Target: MLILTIDTSCSQMGVSLNEDNIILAEETINNKKTHSVKLMPAVDNVLTASNKVIDDVDLFAVVNGPGSFTGLRIGVSTAKAFAYTLDKPVIGVNTLDYLARSAANYKGLICPIIDARNDFVFFSLYRGNERIYDYKVDKVEWLFSLLEDFDEEVMFTGDGVLVHRETLKLKLGEKYKENAYPLLLGKPSFIADIAREKYESGQVDSDIEVYYMRKSQAERMKEEKAGKACK

Starting nanobody, numbered sequentially along the chain shown: QVQLQESGGGLVQAGGSLRLSCAASGNTDGIDYMGWYRQAPGKEREFVAGILGGITMYADSVKGRFTISRDNAKNTVYLQMNSLKPEDTAVYYCAALKLEEGKFYWGQGTQVTVSS

The structures and outcomes below are all a prediction model's reading of the interface; none was measured in a laboratory.

## Variant 1: L52D/G53R

L52->D/G53->R was predicted to strongly destabilize the complex. In the parent sequence, L52 in CDR2 lay against the target's M40 and F82, two nonpolar helix residues, while its neighbor G53 only grazed M40. The model could not place either new side chain with confidence. A likely reason is that a charged aspartate suits that greasy surface poorly, but the two mutations came together, so the damage cannot be assigned to one. The parent sequence stayed as it was.

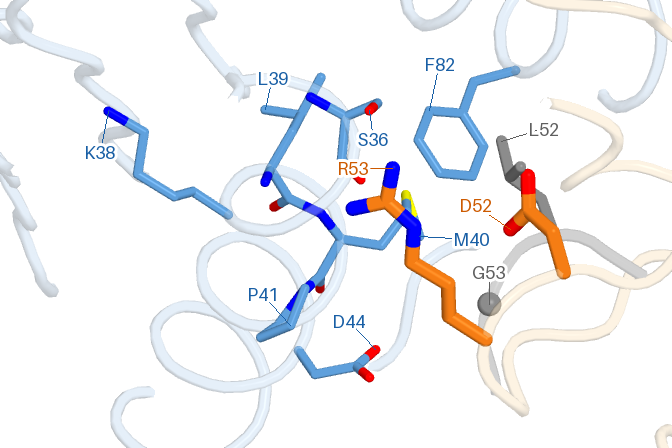
L52->D/G53->R laid onto the parent pose, with the old side chains in gray, the new ones in orange and target residues including M40, D44 and F82 in blue. Only one of the repeated predictions is pictured each time, with dashes for its possible hydrogen bonds; some don't hold up in repeat predictions, and the text doesn't count them.

## Variant 2: M57->L

M57->L, also in CDR2, was predicted to destabilize the complex, plainly though not drastically. The parent's M57 rested on the target's F82 and L86. L57 kept L86 and picked up I54 and T85, but let go of F82. Both side chains are nonpolar, so the difference probably lies in shape: methionine is longer and more flexible, which may suit this patch better. M57 was retained.

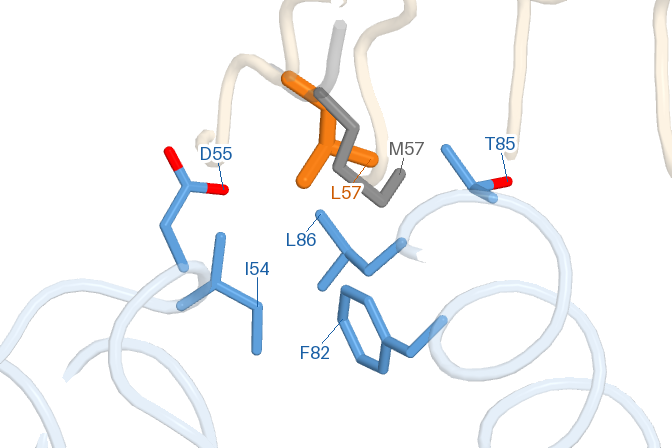
M57->L beside the target's I54, D55, F82, T85 and L86.

## Variant 3: L99->E

L99->E, in CDR3, was predicted to destabilize the complex by a large margin. L99 had nestled among the target's I74, S77 and T78, and its backbone hydrogen-bonded to S77. With glutamate there, the model offered no placement worth trusting. The simplest inference is that a negative charge is a poor replacement for a greasy side chain beside I74. The parent sequence kept L99.

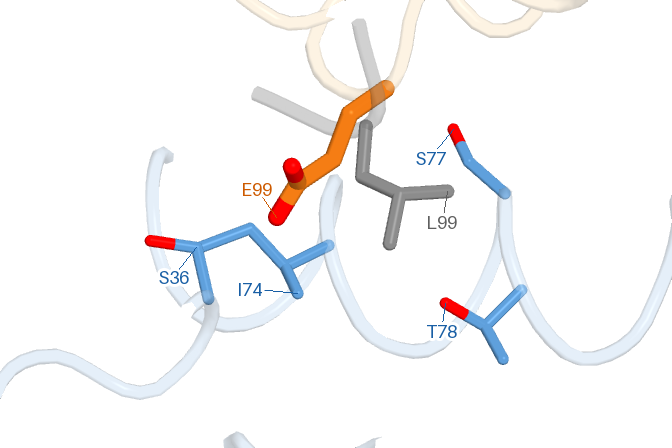
L99->E near the target's S36, I74, S77 and T78.

## Variant 4: L99->G

L99->G was likewise predicted to strongly destabilize the complex. The same contacts were at stake: I74, S77 and T78 on the target, plus the bond from the binder's backbone to S77. Again no reliable position emerged for the new residue. Glycine adds no charge, but it has no side chain to cover I74 either, so the loss of nonpolar bulk probably mattered. L99 remained in the parent sequence.

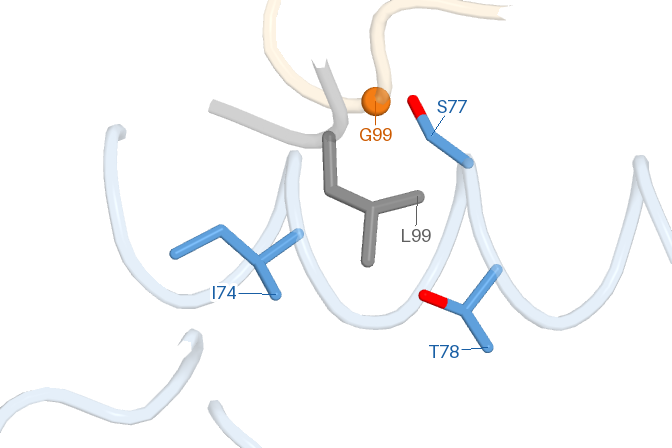
L99->G near the target's I74, S77 and T78.

## Variant 5: L52F/L99V

L52->F/L99->V was predicted to stabilize the complex, and both mutations were carried into the parent sequence. F52 held the target's M40 and F82 and extended to T78 and A81. V99 stayed against I74 and S77 but gave up T78 and the backbone hydrogen bond to S77. Elsewhere, the binder's I55 lost its contact with F82. The larger aromatic ring at 52 may have paid for these losses, though the pair was not tested separately and neither mutation can claim the gain.

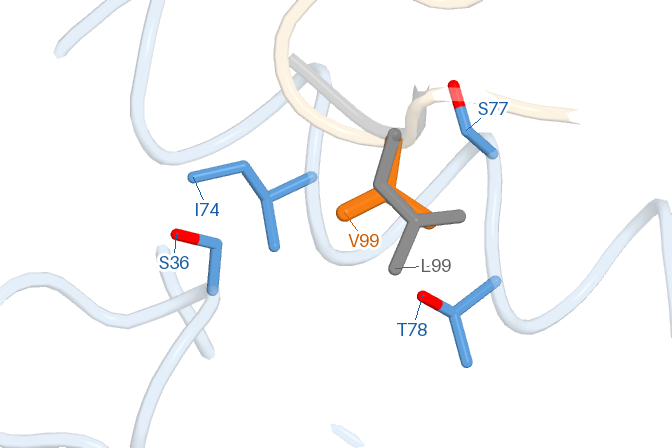
L99->V, one of the two mutations, near the target's S36, I74, S77 and T78.

## Variant 6: I55F/L97Y

I55->F/L97->Y was predicted to destabilize the complex severely. In the parent sequence, I55 in CDR2 leaned on the target's I54, and L97 in CDR3 made only fleeting contact with S77 and A81. Neither replacement was positioned with any certainty. Both are bulky aromatics, so crowding is a reasonable guess, but nothing here shows which one did the harm. I55 and L97 were kept.

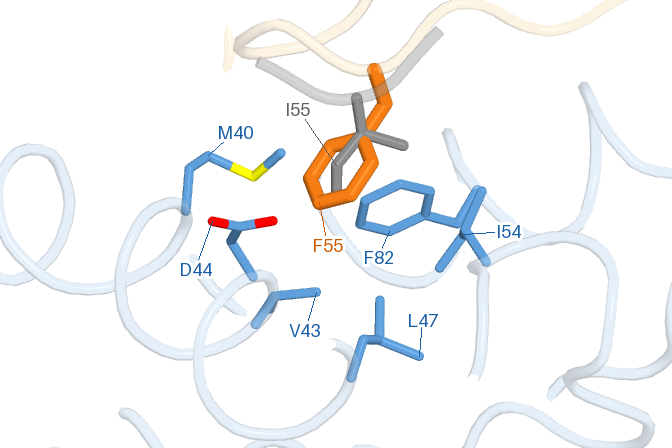
I55->F, one of the two mutations, among the target's M40, V43, D44, L47, I54 and F82.

## Variant 7: F52->Y

F52->Y was predicted to destabilize the complex, a clear step back but not a collapse. F52 had touched the target's M40, T78, A81 and F82. Y52 kept three of these, lost A81, and formed a hydrogen bond to T78. The added hydroxyl group makes the ring more polar, and on this largely nonpolar surface the new bond apparently did not make up for that. The parent sequence went on with F52.

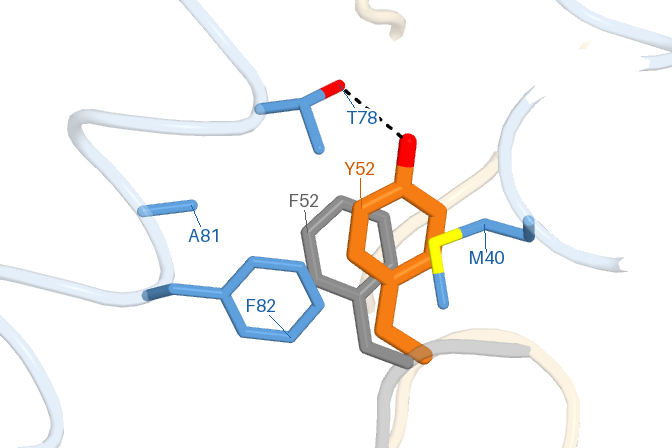
F52->Y against the target's M40, T78, A81 and F82.

## Variant 8: F104->L

F104->L, near the end of CDR3, was predicted to strongly destabilize the complex. F104 had merely brushed the target's A81, and L104 had no lasting contact at all, while the binder's I55 moved against D44. So slight a change in contacts does not account for so large an effect. Losing the aromatic ring may have mattered within the binder itself, but that is only a guess. F104 stayed.

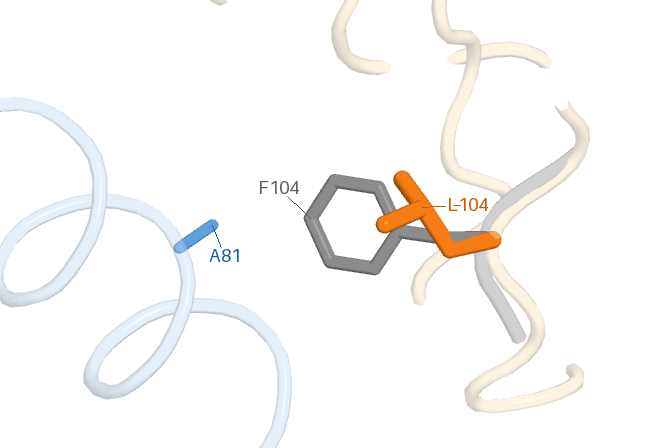
F104->L near the target's A81.

## Variant 9: I55->L

I55->L was predicted to destabilize the complex by a wide margin, even though its contact list grew. I55 had touched only the target's I54. L55 left I54 and spread over M40, D44, L47 and F82, and the binder's V99 regained its backbone hydrogen bond to S77. Leucine and isoleucine are equally greasy and differ mainly in shape, so shape may be what counted, but the contacts alone do not explain the result. The parent sequence retained I55.

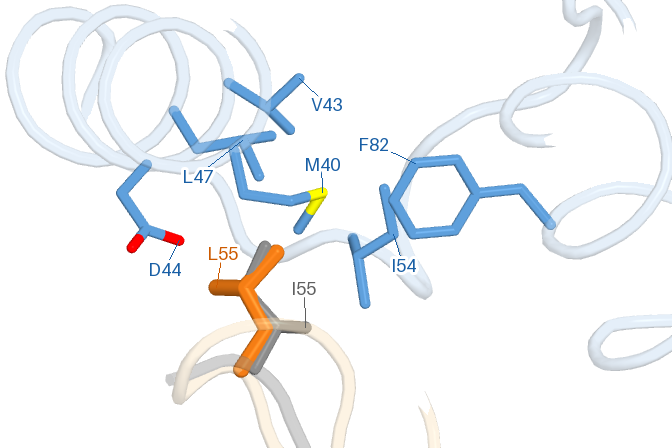
I55->L among the target's M40, V43, D44, L47, I54 and F82.

## Variant 10: E100->Y

E100->Y was predicted to destabilize the complex heavily. In the parent sequence, this CDR3 residue hydrogen-bonded to the target's S36, lay against S36 and I74, and used its backbone to bond to R73. The model gave no dependable location for Y100. Tyrosine is much bulkier than glutamate, and the space beside S36 and I74 may not have accommodated it. E100 was left in place.

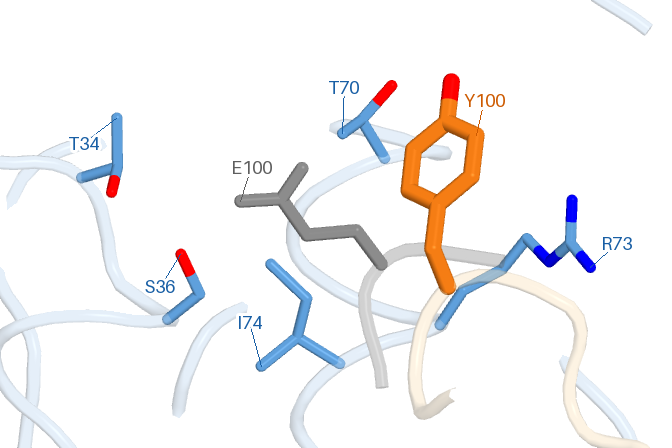
E100->Y near the target's T34, S36, T70, R73 and I74.

## Variant 11: E100->V

E100->V, a smaller and wholly nonpolar replacement, was also predicted to strongly destabilize the complex. V100 still met the target's I74, but both hydrogen bonds disappeared, the one to S36 and the one from the binder's backbone to R73. I55 meanwhile gained V43 and D44. Valine's side chain cannot hydrogen-bond, which probably hurts next to a polar serine. The parent sequence still carried E100.

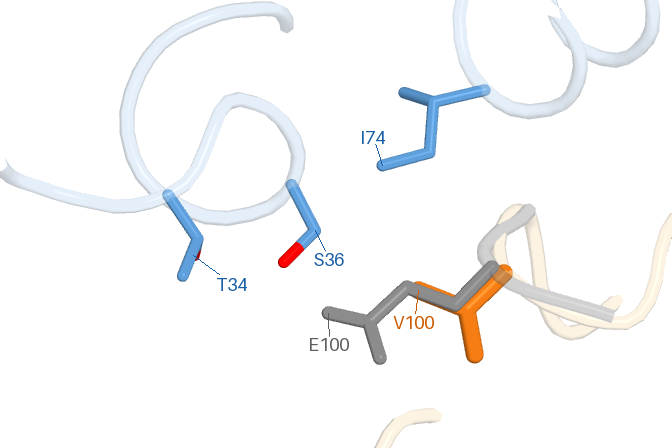
E100->V near the target's T34, S36 and I74.

## Variant 12: G54->R

G54->R was predicted to stabilize the complex, and R54 joined the parent sequence. The glycine, in CDR2, had no settled contact with the target. The arginine came near D44, though the contact was slight. Opposite charges attract, so a positive side chain close to this aspartate is a plausible source of the gain. As a single mutation, it can be credited with the predicted improvement.

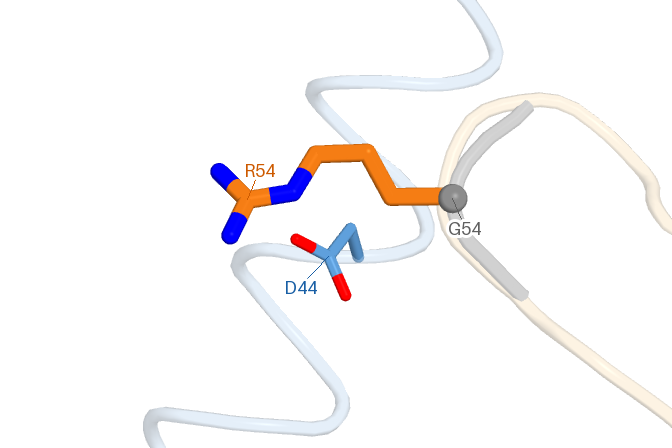
G54->R near the target's D44.

## Variant 13: F104->Y

F104->Y was predicted to stabilize the complex, so Y104 was carried forward alongside F52, R54 and V99. Its own contact hardly changed: both rings just skimmed the target's A81. Elsewhere, the binder's I55 regained F82 while M57 lost I54. Tyrosine keeps the aromatic ring and adds a polar hydroxyl group, but these contacts do not show why that helped.

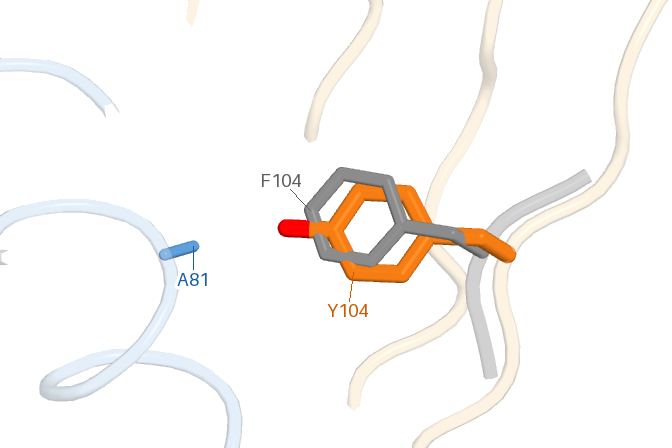
F104->Y near the target's A81.

## Variant 14: Y33L/Y104F

Y33->L/Y104->F was predicted to destabilize the complex to a moderate degree. Y33, in CDR1, had lightly touched the target's T85; L33 shifted to an equally light touch on A81. F104 lost its steady contact with A81, and the binder's F52 lost A81 too. The second mutation simply undid the preceding gain, so a setback was to be expected from it alone. What Y33->L added cannot be separated out. Both tyrosines stayed.

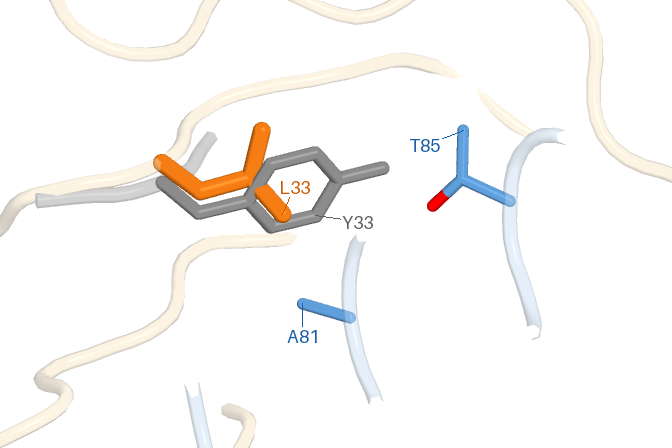
Y33->L, one of the two mutations, near the target's A81 and T85.

## Variant 15: E100->N

E100->N was predicted to leave the stability of the complex essentially unchanged, and the parent sequence kept E100. N100 lost the hydrogen bond to the target's S36 and the contact with it, but stayed against I74 and preserved the backbone hydrogen bond to R73. Asparagine is polar and close to glutamate in size, which may be why it was tolerated where tyrosine and valine were not. A negative charge did not appear essential here.

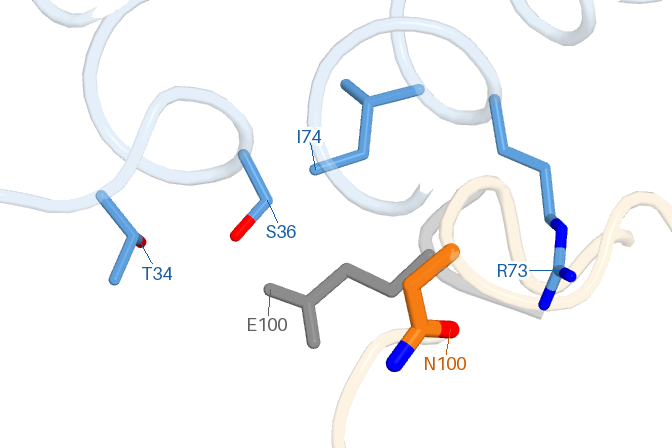
E100->N near the target's T34, S36, R73 and I74.

## Variant 16: F52L/V99K

F52->L/V99->K was predicted to destabilize the complex strongly. L52 kept the target's M40 and F82 but lost T78 and A81. K99 left I74, its side chain hydrogen-bonding to the backbone of S36 and its own backbone bonding to S77. There were other gains, with Y33 hydrogen-bonding to T85 and L97 reaching S77, while E100 lost its contact with S36. More hydrogen bonds did not rescue the variant. Putting a charge where a greasy side chain had covered I74 is a likely problem, but the shares of the two mutations remain unknown. F52 and V99 were kept.

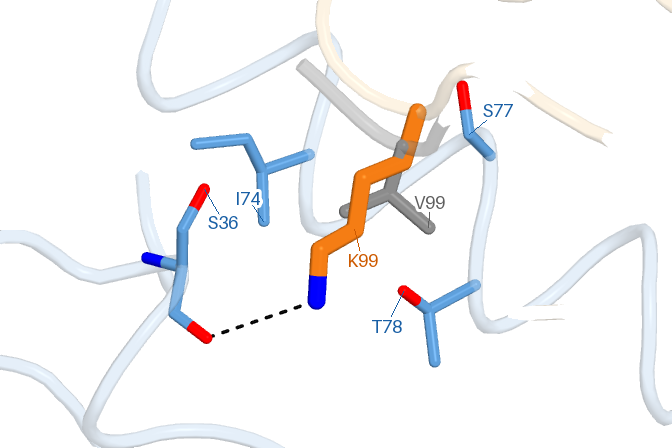
V99->K, one of the two mutations, near the target's S36, I74, S77 and T78.

## Variant 17: G102->A

G102->A, in CDR3, was predicted to be neutral for the stability of the complex. The glycine had only skirted the target's R73 and S77; the alanine settled against R73 and no longer touched S77. One small methyl group at the margin of the interface is a modest change, in keeping with the flat result. G102 stayed in the parent sequence.

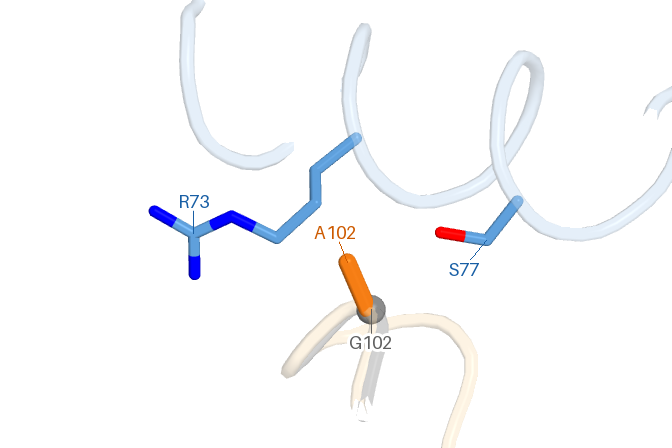
G102->A near the target's R73 and S77.

## The final design

The last parent sequence, carrying L52->F, G54->R, L99->V and F104->Y, was the best of the series. It was predicted to be far more stable in complex with the target than the starting nanobody, with a confidently modelled interface.

Final nanobody: QVQLQESGGGLVQAGGSLRLSCAASGNTDGIDYMGWYRQAPGKEREFVAGIFGRITMYADSVKGRFTISRDNAKNTVYLQMNSLKPEDTAVYYCAALKVEEGKYYWGQGTQVTVSS

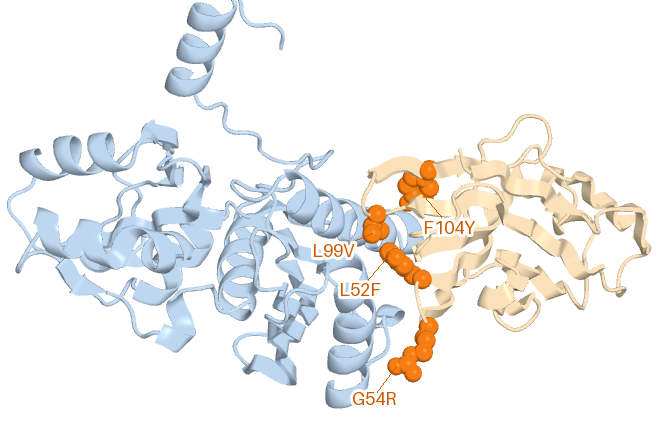
The whole final complex, with the target in pale blue, the binder in pale orange and the side chains that differ from the start as orange spheres.

## What this target wants from a binder

The predictions favor a nonpolar CDR2 surface set against the target's helices. Position 52 carries much of it, touching M40, T78, A81 and F82. Phenylalanine did better there than tyrosine; its advantage over leucine was only seen alongside changes at 99. Position 55 favors isoleucine, since leucine failed alone and phenylalanine failed in a pair. Position 57 favors methionine over leucine, against F82, T85 and L86.

Position 99 wants a modest nonpolar side chain against I74 and S77. Glutamate and glycine each failed there alone, and lysine failed in a pair. Position 100 wants a compact polar residue: glutamate or asparagine, not valine or tyrosine. Position 104 favors tyrosine, then phenylalanine, with leucine far behind, for reasons the contacts leave open.

Charge is best placed at the edge, opposite the target's acidic residues. In the final model, R54 forms a salt bridge with D44, and K63 forms one with D55, although K63 was never varied. Nor was F47, which rests on T85. The changes to avoid are charges at 99, probably an acidic residue at 52, and any swap at 55 that trusts a longer contact list over a good fit.